The target was a carboxypeptidase regulatory-like domain-containing protein from Pirellulaceae, possibly a single domain of the full protein.

Target sequence: MKTVIPSWIVPALLLLGLTGCGSGNSGTVSGTLTVDGEPSGGYFVYFEPTDGNAEAVGGAVADGSYSLTYGRGSTQIPVGEYRVYVTPTDLIDNVPMPKVKVEADYLNRDKTTLVKKVEAGTNVIDLEIPSRKGK

Its site combined a strand surface bearing F44, Y46, V57 and G58 with two loop regions, one around R72 and one running from D90 to K99. The binder was an antibody Fv, whose heavy-chain and light-chain residues are marked HC and LC. Residues without a prefix belong to the target, and numbering is sequential along each chain.

Starting design: VH: QVQLVQSGSELKKPGASVKVSCKASGYTFTDSIMNWVRQAPGQGLEWMGWIKIGARYRTYAQGFTGRFVFSLDTSVSTAYLQISSLKAEDTAVYYCARHVKVKISERQYYHIMDVWGQGTTVTVSS VL: DIQMTQSPSTLSASVGDRVTITCRASQSISTYLAWYQQKPGKAPKLLIYKASSLQSGVPSRFSGSGSGTEFTLTISSLQPDDFATYYCQQSLRGIYTFGQGTKLEIK

Here is the predicted structure of the unmutated complex.
Amino acid sequence: MKTVIPSWIVPALLLLGLTGCGSGNSGTVSGTLTVDGEPSGGYFVYFEPTDGNAEAVGGAVADGSYSLTYGRGSTQIPVGEYRVYVTPTDLIDNVPMPKVKVEADYLNRDKTTLVKKVEAGTNVIDLEIPSRKGK
Amino acid sequence: QVQLVQSGSELKKPGASVKVSCKASGYTFTDSIMNWVRQAPGQGLEWMGWIKIGARYRTYAQGFTGRFVFSLDTSVSTAYLQISSLKAEDTAVYYCARHVKVKISERQYYHIMDVWGQGTTVTVSS
Amino acid sequence: DIQMTQSPSTLSASVGDRVTITCRASQSISTYLAWYQQKPGKAPKLLIYKASSLQSGVPSRFSGSGSGTEFTLTISSLQPDDFATYYCQQSLRGIYTFGQGTKLEIK
């Protein structure tokens, strides 16, 4: 009796092993930015460590999606807690400013209420921010 | 008037460290971006990266992600470039240059390096 | 990274000549290109931004053109003060690259 197993099929035990292979002290971070539930471009996202590390981690939001890089271009973000805030992007010449303004506290690293935890391995961190009303 | 004044020339041995300063005046330091540019003797300009000062967010060019660190002291409107474990190939003139943004349209800006420091010569020799 | 290639590497010309320096990008950079002038022992000076916009205080004999992958810097009537090295620089996506430079020498 001849059983042919395609080379692209991975047993369930191997799949579990692959999903668990983080470094233990860093992870990758990606996700979405939505403003009042709608994907938003034209922002830059900052993750600032709450433990006093002055070097921010950040990334531009393209088509409502972002990915973080750490300092020297690494995608490996230290495990820890981060204050999260955004700015209209003015660092990348080919990205227009956002049409929808976010609520002001989320533009300010000292006033933002967003705190996110980065864990080892792959982190998908979606950000929902309210728009600025009537001003 | 807008001005960037850099620290004086440095003579170092391999393995030492150096910290180049760039003091800004005549504009709001924290609203700007500072570039660092290297020029080895007889060679062209090489962009090393920038720091967005208000956010303390740093971007390093490929090839400068190791021994090169950008830092700030906003209380004295000064940006720093630190180079550790100096090598002979680090011998160069190092410039700071600020970005300003120029409005292109209602929602779009262009960044230019309009003001440069005078340069700091770092010489690394045995 | 985007490579920027200038030509010629060295250009000899006389006062009063019209000179043209070219810069090529390894991929399209739209109009995100600047031109700088550098004299020996001095910091670079911005001449042109956004391919064709003249920086304040730069003489009108300097002009820039191009988009995409090919760009030119033109000096319509060369003056003694224009003998220098010229660099192009791309600024697409907030990562910058200089060309290798063009040295403009007196003939």

All structures and outcomes were computed predictions, with nothing measured experimentally. Each mutant was built on the best design so far, called the baseline, and compared with it.

## Mutant 1

HC T59N/R107Q was predicted to bind more weakly than the baseline. HC R107, in CDR-H3, had lain against target M97 and K99 and hydrogen-bonded to the M97 backbone. The shorter glutamine only grazed M97, and HC Y57 also lost touch with G58. Position HC 59 stayed marginal to G71 with either residue, so the lost hold on M97 was the likelier cause.

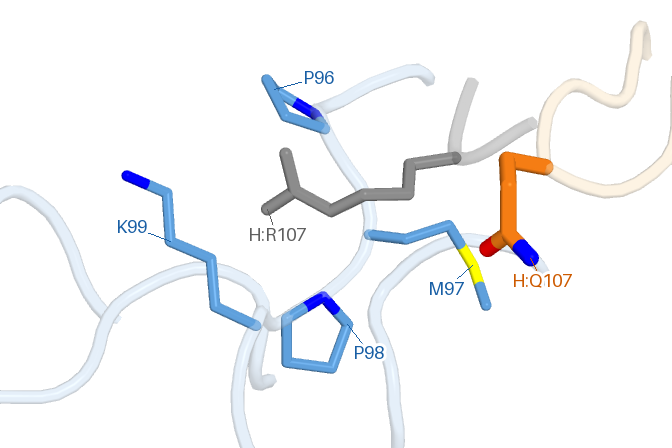
HC R107Q beside target P96, M97, P98 and K99, with the old side chain gray, the new one orange and target residues blue. Only one of the repeated predictions is pictured each time, with dashes for its possible hydrogen bonds; the text counts only contacts that most of the models share.

## Mutant 2

HC Y57P/R107K with LC S91A brought a probable large impairment of binding. The complex could not be modelled with confidence. HC Y57, in CDR-H2, had covered target F44, Y46, V57 and G58, and proline offered no comparable flat ring while also constraining the backbone. Alanine could not keep the hydrogen bond from LC S91 to D93, and the arginine at M97 was gone too.

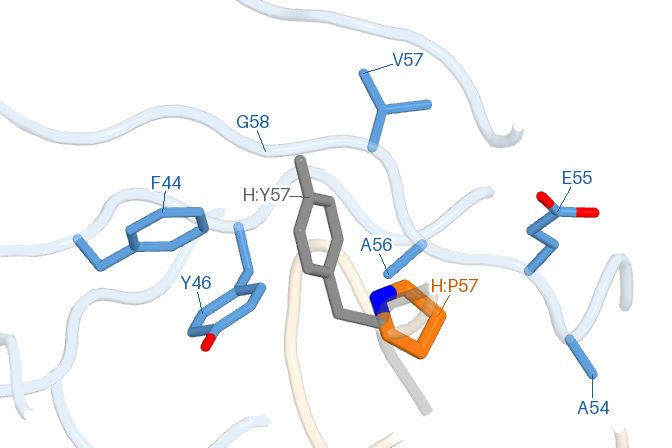
HC Y57P, laid onto the baseline pose, near target F44, Y46, V57 and G58.

## Mutant 3

For HC R107K with LC Y32F/R93K, predicted binding worsened. Lysine kept the charge and still rested against target M97, but the hydrogen bonds to that residue's backbone disappeared. LC F32 preserved the contacts with D93 and N94, and LC 93 remained peripheral. This suggested that arginine's length and guanidinium group mattered more than positive charge alone.

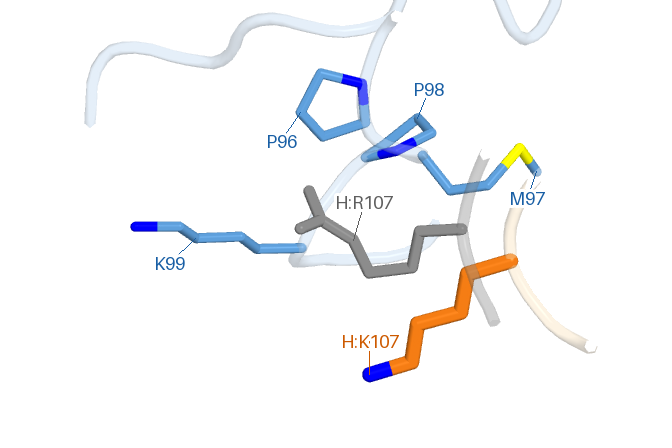
HC R107K beside target P96, M97, P98 and K99.

## Mutant 4

As for HC Y57R/R58L/Y109S, the binder was predicted to bind far worse. No reliable pose emerged. A flexible, charged arginine replaced the ring on the target's F44/Y46 surface, probably a poor match for that largely nonpolar patch. The other replacements removed the side chains that had met E55 and M97, so blame could not be assigned to one position.

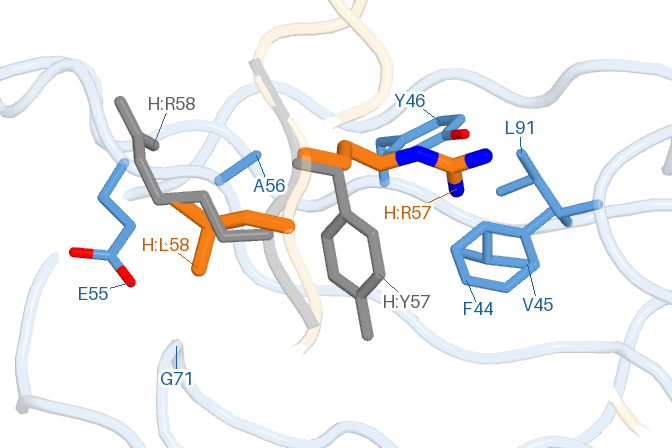
HC Y57R/R58L, laid onto the baseline pose, near target F44, Y46, E55 and A56.

## Mutant 5

Against the baseline, HC K101H/Q108L with LC G94F came out weaker in the prediction. New contacts did form: HC L108 with target P96, LC F94 with F44, and HC K52 with Y46. However, the salt bridge from HC K101 to D90 was lost, as the shorter, mostly neutral histidine hardly reached the aspartate. The added packing apparently did not repay that loss.

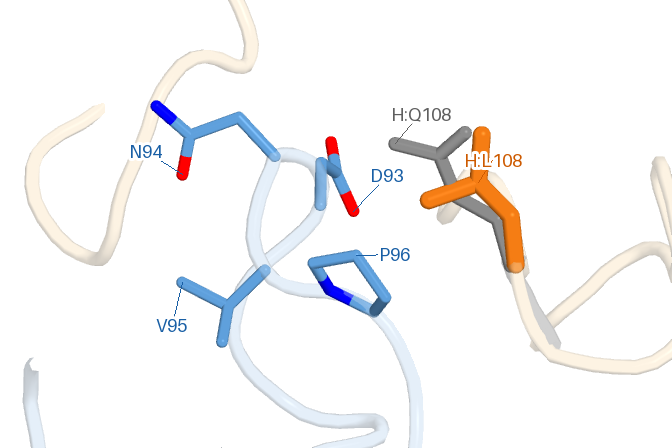
HC Q108L beside target D93, N94, V95 and P96.

## Mutant 6

HC K103F/H111Y with LC R93L probably impaired binding severely. The model found no dependable placement. HC K103 and LC R93 had made little or no contact, whereas HC H111 had nestled against target D90 and L91, with hydrogen bonds to the D90 backbone and to D93. A bulkier tyrosine may have disrupted that close fit.

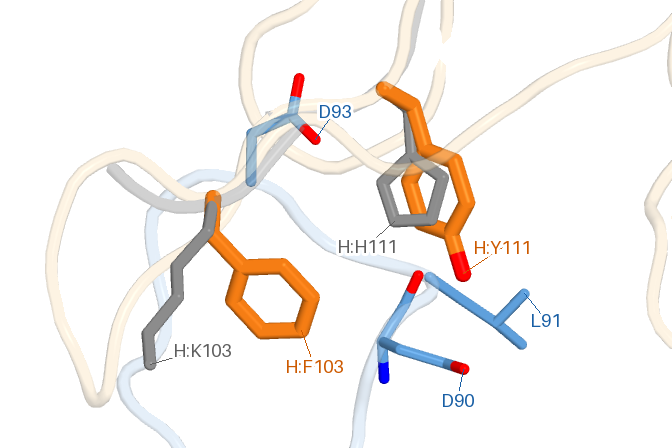
HC H111Y/K103F, laid onto the baseline pose, with target D90, L91 and D93.

## Mutant 7

With HC Y110N/H111R and LC Y32L, modelled binding declined. The pose was too uncertain to read new contacts from. All three original residues had bordered target D93, HC Y110 only faintly, and LC Y32 had also leaned on N94. Arginine might seem suited to an acidic loop, but exchanging all these rings at once may have removed the shape that cradled it.

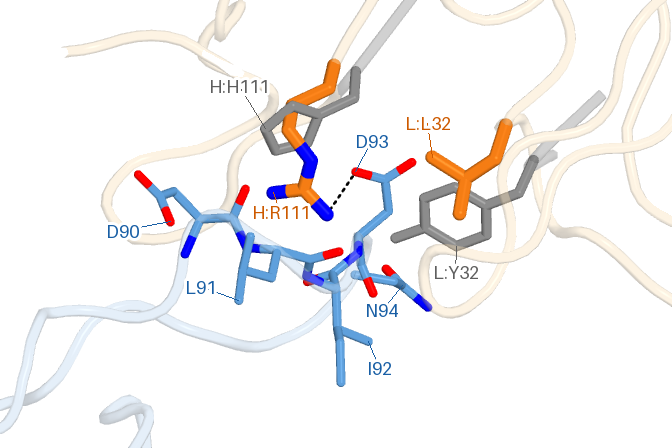
HC H111R and LC Y32L near target D90, L91, D93 and N94.

## Mutant 8

HC K52A/R107G left the binder with much poorer predicted binding. Its position on the target became uncertain. Both replacements stripped away long side chains, one from target L91 and the other from M97 and K99. Glycine removed a like-charge pairing with K99, but any relief was apparently outweighed by lost packing and a more flexible CDR-H3.

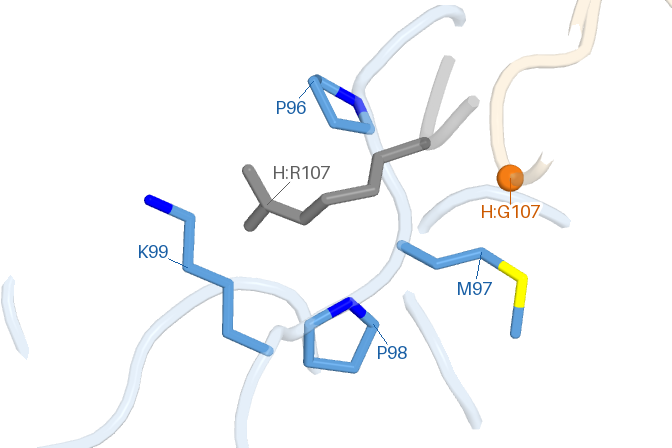
HC R107G beside target P96, M97, P98 and K99.

## Mutant 9

HC I33F/R58A/Y110I was predicted to bind more strongly than the baseline. HC F33, in CDR-H1, kept the contact with target L91, HC A58 largely withdrew from E55, and HC I110 made no steady contact. The gains appeared nearby: HC R56 formed a backbone-to-backbone hydrogen bond with A56, and HC Y57 reached L91. Trimming HC R58 may have let CDR-H2 settle differently, though its effect was not isolated. All three replacements entered the baseline.

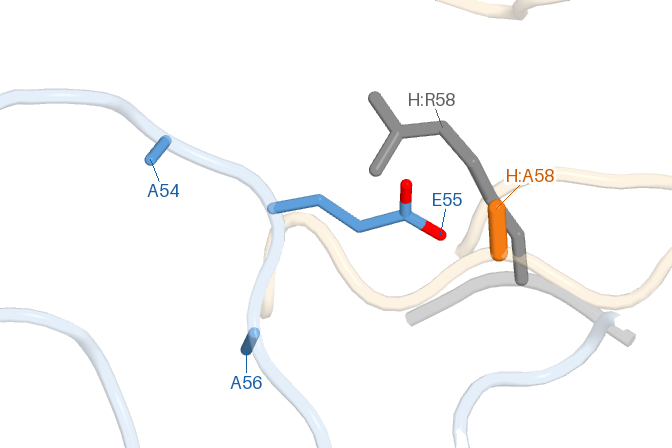
HC R58A beside target A54, E55 and A56.

## Mutant 10

HC Y57E/E106D with LC Y32R gave a probable large loss of binding. No trustworthy pose remained. Glutamate put a charge where the tyrosine ring had met target F44, Y46, V57 and L91, and burying it there would likely be costly. LC Y32 had been touching D93 and hydrogen-bonding to its backbone, so that replacement may also have hurt. HC E106 had only brushed M97.

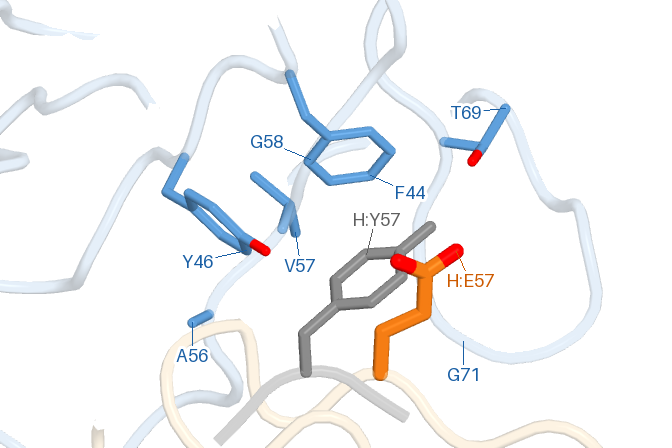
HC Y57E near target F44, Y46, V57 and G58.

## Mutant 11

For HC Y57T with LC L92K, predicted binding fell sharply. Again the complex could not be placed reliably. LC L92 had no steady contact in this baseline, which pointed toward HC 57, although the new lysine could have contributed. Threonine was uncharged, but probably too small to span the target's F44, Y46 and V57.

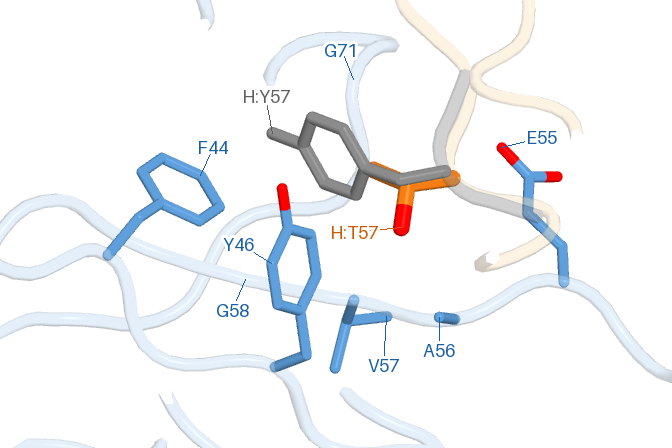
HC Y57T, laid onto the baseline pose, near target F44, Y46, V57 and G58.

## Mutant 12

As for HC Y57F with LC L92Y, the binder was expected to bind better. Phenylalanine kept target F44, Y46 and V57 and exchanged L91 for A56, G58 and Y70, while LC Y92 reached N94. HC T59 gained a hydrogen bond to the G71 backbone, and HC I110 and HC H111 settled against D93 and D90, respectively. The bond from HC R56 to A56 and the packing of HC K101 against D90 were lost. Shedding the hydroxyl may have seated the ring more snugly, but the two replacements shared the credit, and both were carried forward.

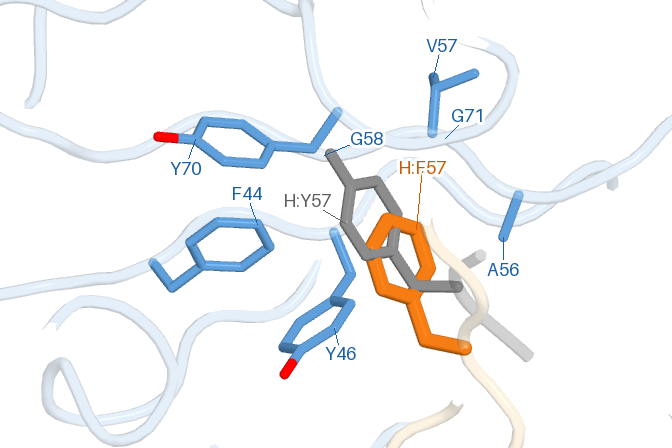
HC Y57F among target F44, Y46, A56, V57, G58 and Y70.

## Mutant 13

Relative to the baseline, HC F57V with LC Y32T was far weaker in the prediction. It yielded no credible pose. Valine retained hydrophobicity but not the ring's breadth over the target strands. Threonine was likely too short to reproduce the reach of LC Y32 to N94 and the D93 backbone. Either lost ring could have been responsible.

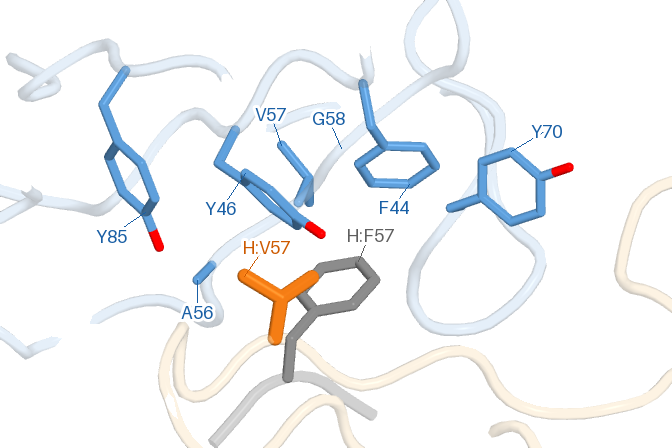
HC F57V near target F44, Y46, V57 and Y70.

## Mutant 14

HC F33T/I110Y with LC S91N produced a probable improvement in binding. Each new residue kept its predecessor's role: HC T33 touched target L91, the restored HC Y110 lay against D93, and LC N91 hydrogen-bonded to D93. HC H111 added packing against D93. A closer fit around that aspartate was plausible, but such similar contacts explained little. This mutant became the baseline.

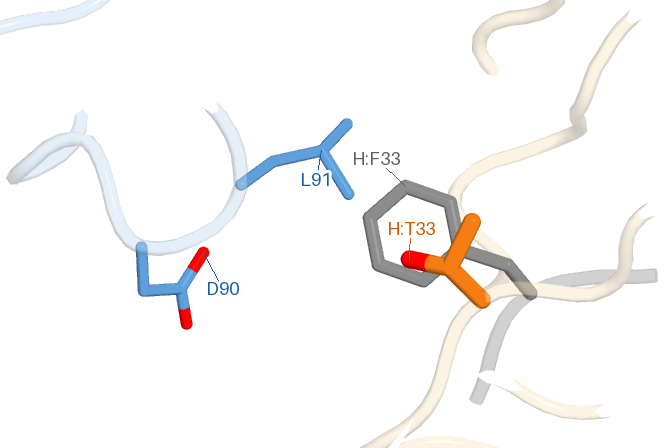
HC F33T beside target D90 and L91.

## Mutant 15

With HC A55P/H111R and LC R93N, computed binding worsened. HC P55 still touched target Y46, and HC R111 gained a salt bridge with D93 and a hydrogen bond to the T89 backbone. However, the backbone of LC 93 lost its hydrogen bond to Y70, and packing was lost between LC I95 and Y70, HC T59 and G71, and HC Y110 and D93. The attractive new charge pair apparently could not offset this wider loosening.

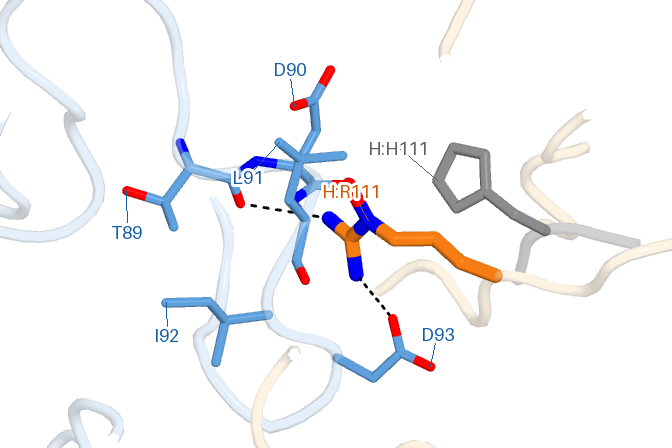
HC H111R beside target T89, D90, L91 and D93.

## Mutant 16

HC A55P/H99A with LC R93N also ended up with poorer predicted binding. Proline again kept target Y46, and HC A99 gave up only a faint contact with L91. LC N93 once more lacked the backbone hydrogen bond to Y70. This recurring loss suggested that the arginine helped position CDR-L3, although the proline present in both mutants could also have been at fault.

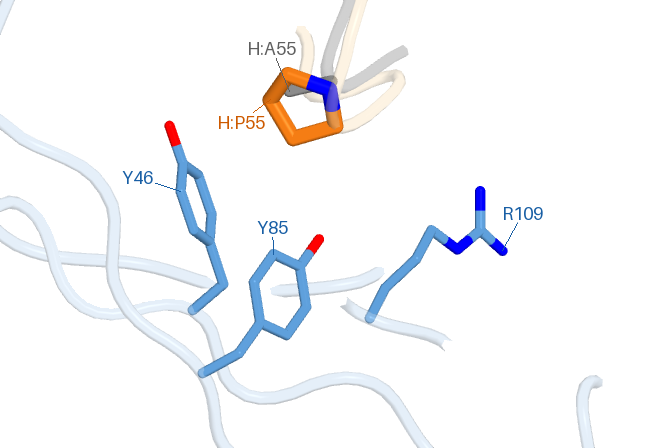
HC A55P near target Y46, Y85 and R109.

## Mutant 17

HC F57Y/A58R with LC Y92L was predicted to be far weaker than the baseline. All three replacements restored starting residues. HC Y57 gained a hydrogen bond to target T69 but lost A56 and Y70, HC R58 returned to E55, and LC L92 scarcely reached N94. HC T59 let go of G71, as did HC T33 of L91. The result supported the combined value of HC F57, HC A58 and LC Y92 without separating them.

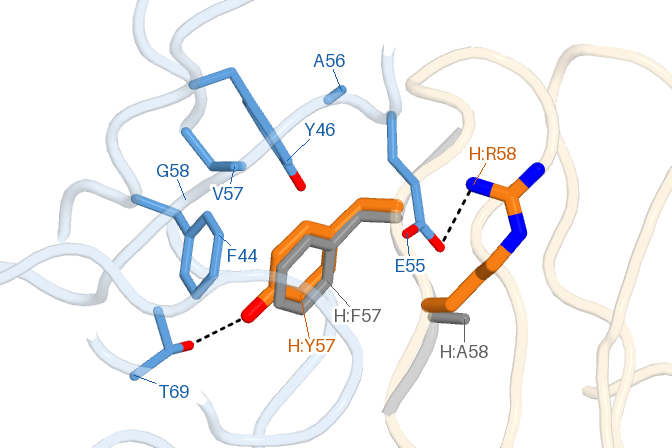
HC F57Y/A58R, with the baseline binder laid onto the new pose, near target F44, Y46, E55 and T69.

## The resulting design

Mutant 14 was the best overall, differing from the start by HC I33T/Y57F/R58A and LC S91N/L92Y. It had a confidently modelled interface and was predicted to bind far better than the starting design.

Final design: VH: QVQLVQSGSELKKPGASVKVSCKASGYTFTDSTMNWVRQAPGQGLEWMGWIKIGARFATYAQGFTGRFVFSLDTSVSTAYLQISSLKAEDTAVYYCARHVKVKISERQYYHIMDVWGQGTTVTVSS VL: DIQMTQSPSTLSASVGDRVTITCRASQSISTYLAWYQQKPGKAPKLLIYKASSLQSGVPSRFSGSGSGTEFTLTISSLQPDDFATYYCQQNYRGIYTFGQGTKLEIK

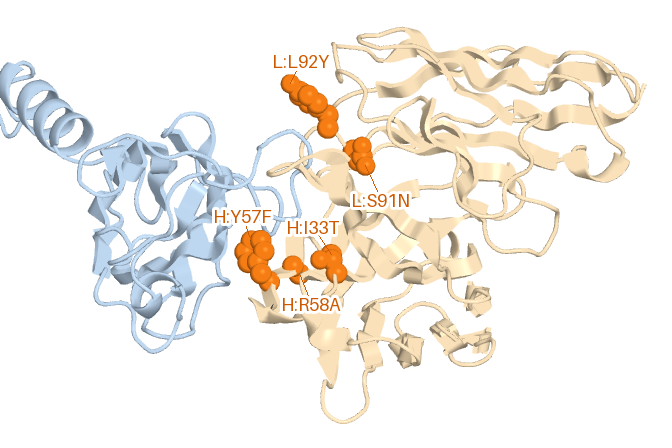
The whole final complex, with the target pale blue, the binder pale orange and side chains that differ from the start as orange spheres.

On the target's F44/Y46 surface, the predictions favored an aromatic ring at HC 57, ideally phenylalanine beside a small residue at HC 58. In that arrangement HC T59 bonded to the G71 backbone, while framework residues HC Y60, T65 and F68 met R72.

Along the target's D90 to K99 loop, they favored lysines at HC 52 and 101 to pair with D90, and HC W50 and T33 against L91. Around D93 and N94 they favored HC H111, the hydrogen-bonding LC N91, and tyrosines at HC 110, LC 32 and LC 92. M97 was best served by HC R107, supported by HC Y109, despite the nearby positive charge of K99.

The predictions disfavored mutants with a small, charged or proline residue at HC 57, a shorter side chain at HC 107, a larger one at HC 111, or HC A55P together with LC R93N. Because replacements always came in groups, these preferences remained inferences, but new contacts repeatedly failed to pay off when established hydrogen bonds or salt bridges were lost.